An interface built from charged and polar groups has to repay the cost of stripping water from each of them. That was the problem posed by this site on an arsenate reductase from Bacteroidota, where basic and acidic side chains lay close together among loops rich in hydrogen-bonding groups.

Target sequence: MTLYGIPNCDTTKKAMDWLKLNKIDFAFHNYKEAGISVQKLNEWCNKAGWEKILNKRSTTWRELPAAKQKAVTDQPSAVQVMQQNNSIIKRPVLEYKEQLLIGFDEKKYAGIFQQ

Starting minibinder, 63 residues: MNYITPRVRREMYAILEEYRGQGSEDKLDNVMERWFDLMEEEGVDLPDERLNALMRFARKYIQ

The two are predicted to dock like this:
Amino acid sequence: MTLYGIPNCDTTKKAMDWLKLNKIDFAFHNYKEAGISVQKLNEWCNKAGWEKILNKRSTTWRELPAAKQKAVTDQPSAVQVMQQNNSIIKRPVLEYKEQLLIGFDEKKYAGIFQQ
Amino acid sequence: MNYITPRVRREMYAILEEYRGQGSEDKLDNVMERWFDLMEEEGVDLPDERLNALMRFARKYIQ
């Protein structure tokens, strides 16, 4: 089970703290330092849709030139911009079994891990 | 709605104060996510120009 994110992000910290408090083992992937592959981004987008993976709320996205923002219209263009600008990927992302959890939602995590 | 009420504005400033002096792009992202959550809850829908101005203000505020 792998949690992806940026460690200085409050929602990523909340997810890590929740998993640790509940004694759930996980590997952490800091995609700002280690990057993330096009293959992995495609896997996420195939499961959730690229609009749910691309974080248009991020400061990096909002500072991109308007022409670059407008060029993102489908999964290939979204994956390209996310691979080039890892800070615009939604965070955290938890891969657990066949499930992909985007963002931190304590009720959703509890529903999955506290059966 | 296309405006921020006085109550929502007070909550946005309360969020800013949590990050005052912590000035990093990661912390600015934290502020912006919380502001977007609040605006979504309150039905506030601002144009991109206004959102970008708020982001620049927040960056300066938390430096």

All structures and binding effects here were computed, not measured, and may be mistaken. Each variant was made from the best design so far, called the baseline, and compared with it. Only predicted improvements were carried forward.

## Variant 1: Y19N/R59L

On binder helix 1, Y19 lay against target D10 and hydrogen-bonded to it, while R59 on helix 3 formed a salt bridge with target E63. Should the binder carry Y19N/R59L, the prediction ran, its affinity would fall. Neither replacement kept a steady contact, although binder R34 gained a salt bridge to target D10. Either loss could have been responsible.

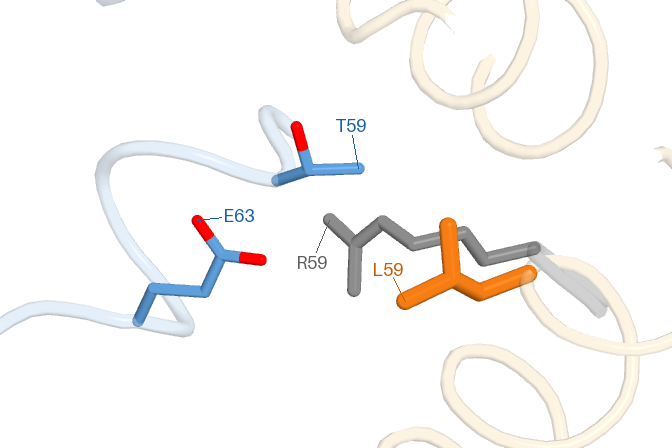
R59L beside target T59 and E63, with the old side chain gray, the new one orange and target residues blue. Throughout, dashed lines are the polar contacts of just the one model drawn; only those that persist from model to model count as bonds in the text.

## Variant 2: M39L

Binder M39, on helix 2, had no lasting contact with the target. The thing to know about M39L was that it left the predicted interaction about the same. Leucine also found no partner, as befitted a conservative exchange outside the interface.

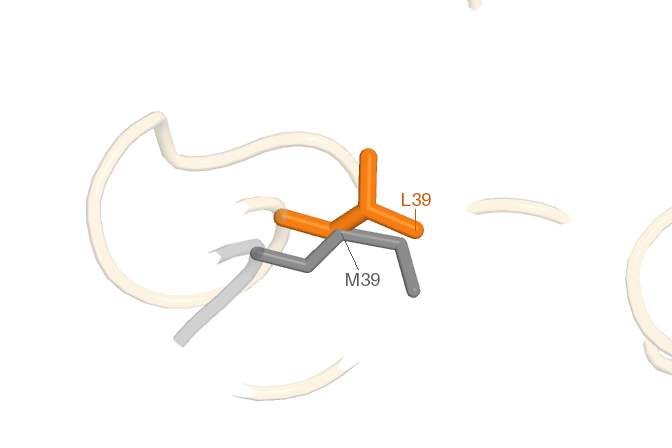
M39L, with no target residue near enough to draw.

## Variant 3: D29N/D37N

On binder helix 2, D29 hydrogen-bonded to the backbone and side chain of target T59 and paired with target R91, while binder D37 paired with target R57. With D29N/D37N introduced, computed affinity fell. The neutral amides held hydrogen bonds to the T59 backbone and R57 but lost both salt bridges, and binder E33 switched from R57 to R91. Removing charge opposite arginines was a plausible cause, though the mutations' shares could not be separated.

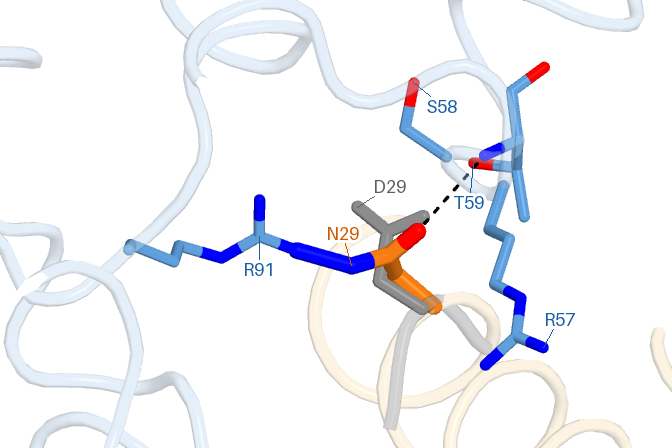
D29N with target R57, S58, T59 and R91.

## Variant 4: L16A/L51I

Binder L16, on helix 1, made no steady target contact, and L51, on helix 3, rested against target R62. L16A/L51I improved predicted binding and became the baseline. A16 also lacked a partner, I51 still touched R62, and binder F36 lost its contact with that arginine. The branched isoleucine may have altered local packing, but this pair alone could not assign credit.

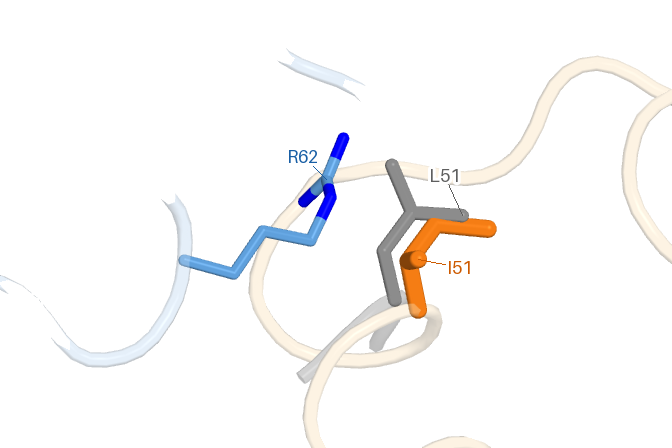
L51I beside target R62.

## Variant 5: N30A

Binder N30, on helix 2, touched target C9 and D10, hydrogen-bonding to the backbone at N8 and D10 and to the D10 side chain. If N30A was made, binding was expected to be poorer. Alanine only grazed D10, so the cost probably came from abandoning that polar network.

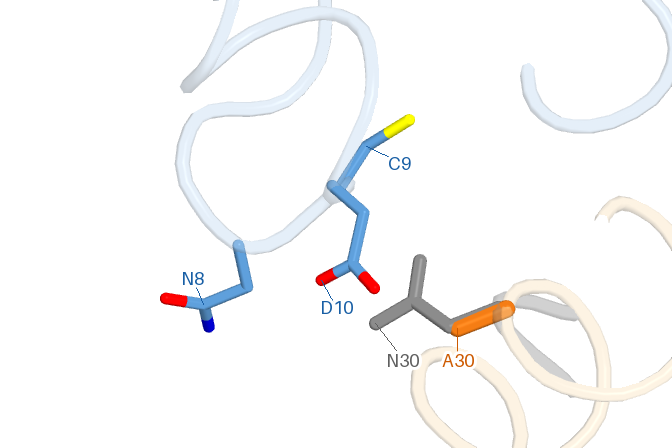
N30A with target N8, C9 and D10.

## Variant 6: N30Y

Tyrosine next replaced the same asparagine and its links to target N8, C9 and D10. Should the binder carry N30Y, its affinity was predicted to drop. The ring lay against target D10 and T11 and hydrogen-bonded to target K14, while binder K27 gained a salt bridge to D10. These additions apparently could not replace the hydrogen bonds to the target backbone.

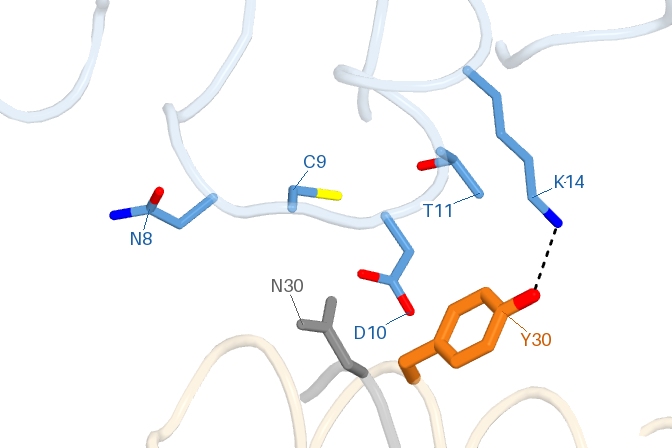
N30Y with target N8, C9, D10, T11 and K14.

## Variant 7: D26A

Binder D26, on helix 2, touched target N8 and formed a salt bridge with target K32. The point about D26A was that it weakened the modelled interaction. Alanine still reached N8 but could not pair with K32, the likeliest source of the penalty. Binder N30 also lost its hydrogen bond to the N8 backbone.

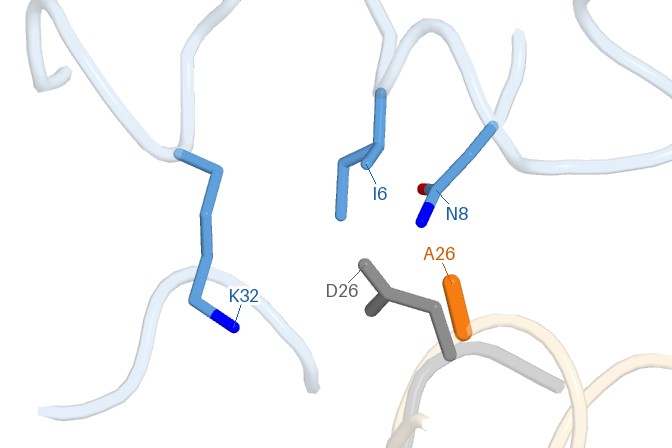
D26A with target I6, N8 and K32.

## Variant 8: M1G

M1 sat in the binder's terminal loop without a steady target contact. With M1G introduced, predicted affinity rose, and the mutation joined the baseline. Glycine made no contact either. Elsewhere, binder E25 left target T59 and the like-charged E63 for a salt bridge with target K32, binder D26 reached target C9, and binder D29 lost its bridge to target R91. The contacts did not reveal how a terminal mutation produced the gain.

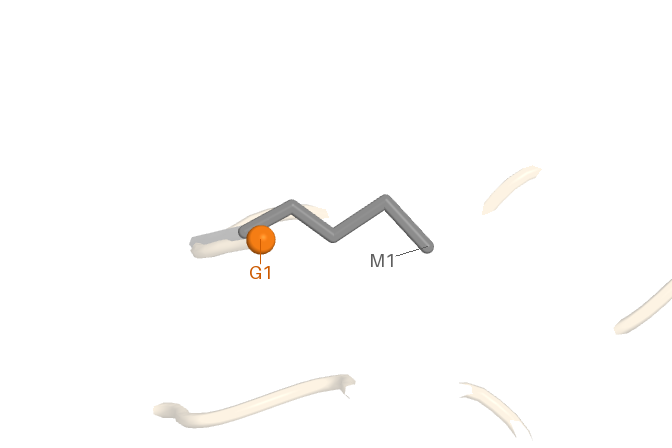
M1G, with no target residue within drawing range.

## Variant 9: D29Y/M55N

Binder D29 held target T59 through packing and hydrogen bonds, and binder M55, on helix 3, lay across target T59, R62 and E63. D29Y/M55N greatly weakened predicted binding. The binder could no longer be placed reliably on the target, so no new contacts could be read. A bulky ring may have crowded the aspartate's niche, but the loss of methionine's nonpolar surface could also have mattered.

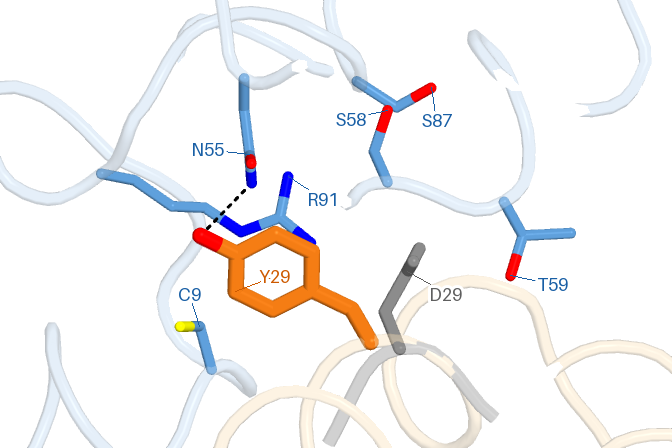
D29Y with nearby target residues, including N55, S58, T59 and R91.

## Variant 10: K60R

Binder K60, on helix 3, had no persistent partner on the target. If K60R was made, binding was expected to be comparable. Arginine preserved the positive charge and likewise stayed out of the interface.

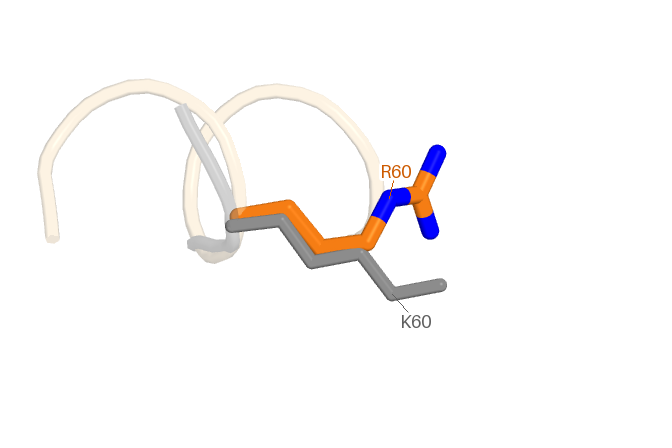
K60R, with no target residue close enough to show.

## Variant 11: D29Q

This time binder D29, hydrogen-bonded to target T59, was changed alone. Should the binder carry D29Q, its computed affinity would fall steeply. Glutamine kept the T59 hydrogen bonds and touched target S58 and R91, but the salt bridges from binder E25 to target K32 and binder E33 to target R57 disappeared. A longer, uncharged side chain probably unsettled the surrounding network even while satisfying T59.

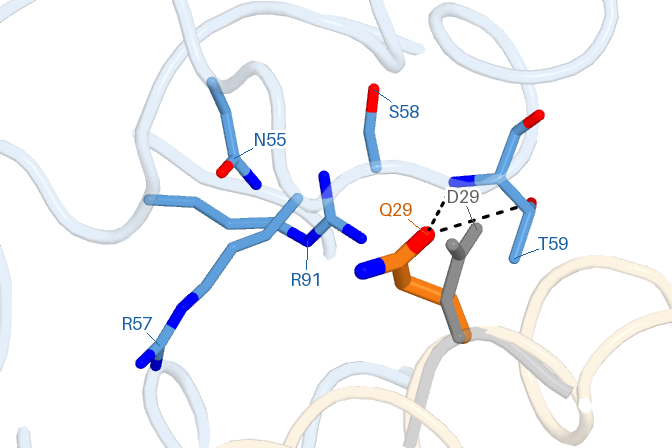
D29Q with target N55, R57, S58, T59 and R91.

## Variant 12: I51L

Binder I51, resting on target R62, was returned to leucine while A16 stayed. The thing to know about I51L was that it sharply weakened the predicted interaction. Leucine still touched R62. Binder D29 regained its bridge to target R91, but binder E25 lost target K32, and binder E25 and K27 approached like charges on target E63 and K13, respectively. The reversal isolated isoleucine's value, perhaps a matter of how the helices were seated, since the local contact did not explain it.

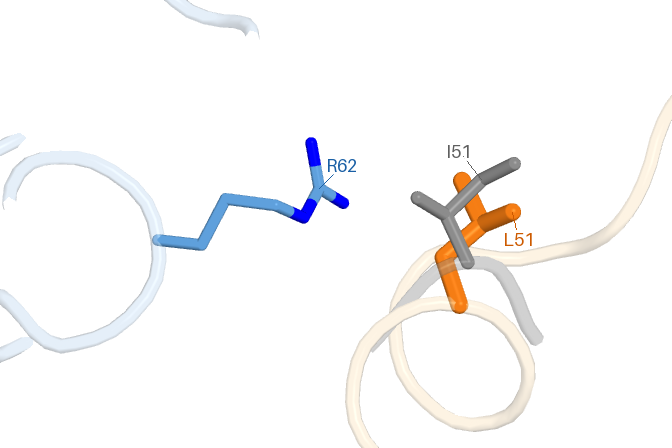
I51L beside target R62.

## Variant 13: N30D

The amide of binder N30, bonded to target N8 and D10, became a carboxylate of similar size. With N30D introduced, modelled affinity rose, and this variant became the baseline. Aspartate stayed against target C9 and D10 and kept the hydrogen bond to the D10 backbone, despite that residue's like charge. Binder K27 took over bonding to the N8 backbone, and binder E25 left target K32 for T59. Backbone NH groups are good partners for anions, which may have outweighed the repulsion.

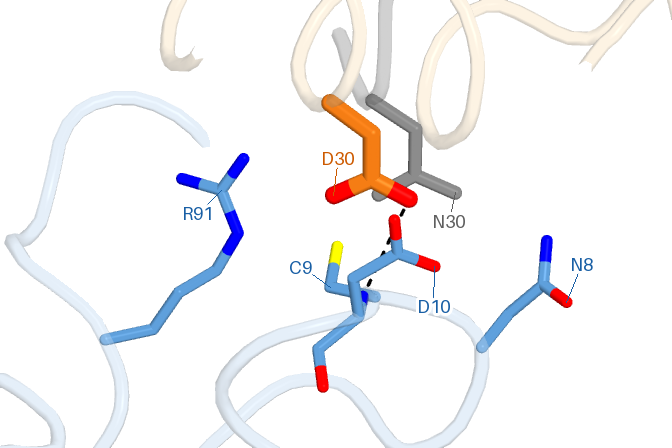
N30D with target N8, C9, D10 and R91.

## Variant 14: D26M

Binder D26 now touched target N8 and C9 and still paired with target K32. D26M weakened predicted binding. Methionine lay against target I6, C9 and K32 but offered no salt bridge. Because both small and large nonpolar replacements fared worse, the carboxylate appeared to matter more than added packing.

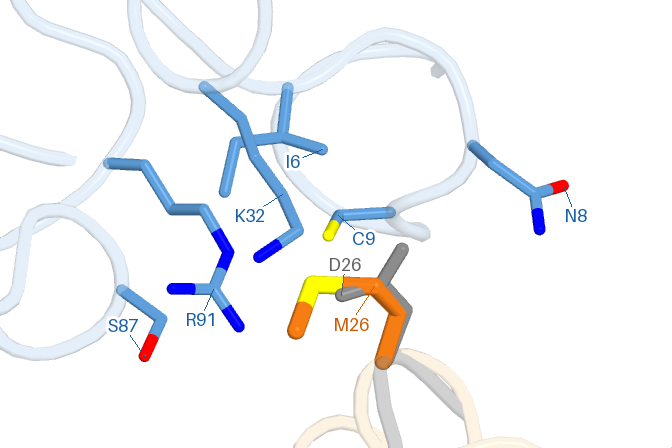
D26M with nearby target residues, including I6, N8, C9 and K32.

## Variant 15: D29E

In this baseline, binder D29 touched target S58, hydrogen-bonded to target T59 and paired with target R91. If D29E was made, binding was predicted to be poorer. Glutamate kept the T59 bonds but lost the R91 bridge, and hydrogen bonds from binder E25 to T59 and binder N52 to target R62 also went. With charge conserved, the extra methylene was the probable liability.

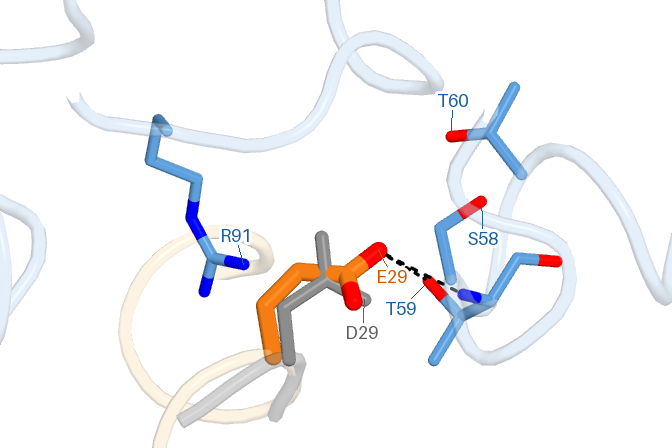
D29E with target S58, T59, T60 and R91.

## Variant 16: M55E

Binder M55 spanned target T59, R62 and E63. Should the binder carry M55E, its affinity was expected to decline. Glutamate still touched T59 and formed a salt bridge with R62, but sat near the negative E63. Binder D48 and I51 both lost hold of R62, so the new ion pair seemingly displaced existing contacts while adding repulsion.

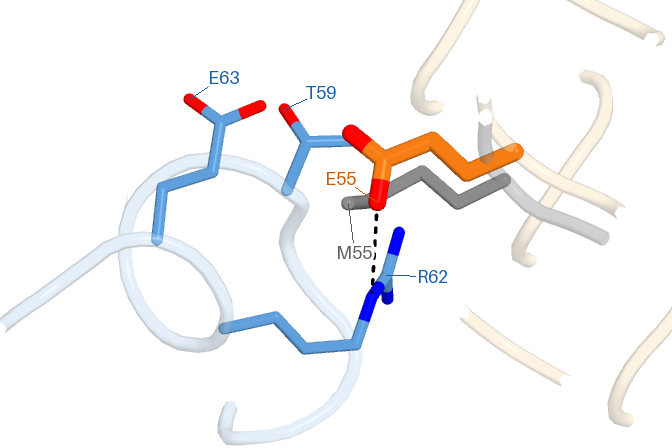
M55E with target T59, R62 and E63.

## Variant 17: D30E/E33D

On binder helix 2, D30 engaged target C9 and D10, while binder E33 hydrogen-bonded to target N55 and both lay along and paired with target R57. What mattered about D30E/E33D was that it severely weakened the computed interaction. E30 kept its predecessor's contacts and added a bridge to target R91, whereas D33 retained only the R57 bridge. Binder Y19 and D26 also lost some packing. Total charge was unchanged, suggesting a mismatch of reach at one or both positions.

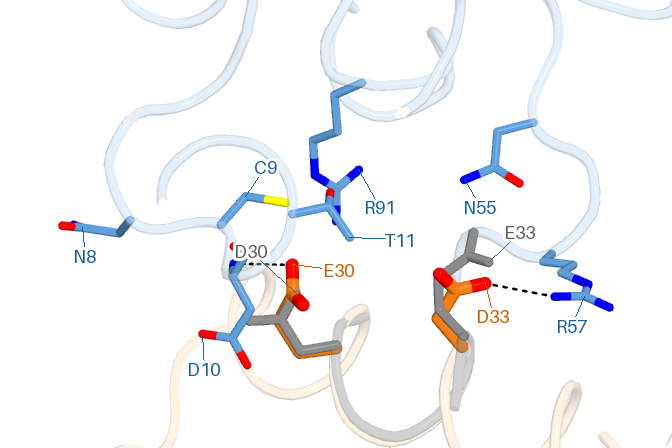
D30E/E33D with nearby target residues, including C9, D10, N55, R57 and R91.

## The resulting design

The best design was variant 13, which carried M1G/L16A/N30D/L51I. It was predicted to bind far better than the start, with a confidently modelled interface.

Final sequence: GNYITPRVRREMYAIAEEYRGQGSEDKLDDVMERWFDLMEEEGVDLPDERINALMRFARKYIQ

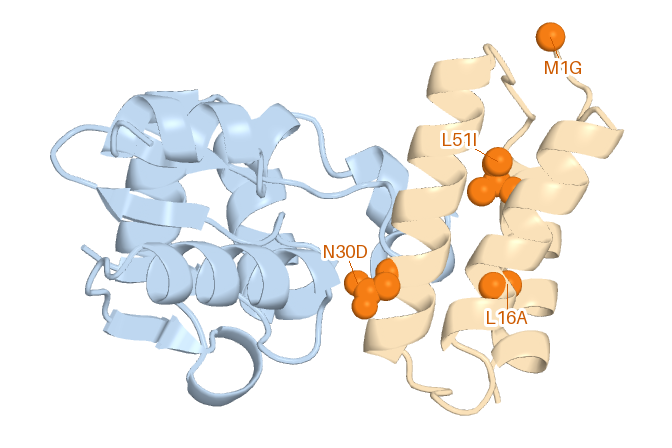
The final complex, with the target pale blue, the binder pale orange and side chains differing from the start as orange spheres.

The predictions favored an acidic face on binder helix 2, with side-chain length matched to each partner. Aspartate suited position 26 beside target K32, position 29 between target T59 and R91, and position 30 against the backbone of target D10. Binder E33, D37 and E40 surrounded target R57, although none was tested alone.

On binder helix 3, they favored isoleucine over leucine at 51 and methionine over glutamate at 55, both lying against target R62 while binder D48 supplied the countercharge. Binder Y19 and R59, facing target D10 and E63, were best retained, on the evidence of their joint replacement. The changes to avoid were removing the charge at 26 or 29, lengthening 29, and giving up backbone hydrogen bonding at 30. An added salt bridge did not ensure better predicted binding when it came at the expense of neighboring contacts.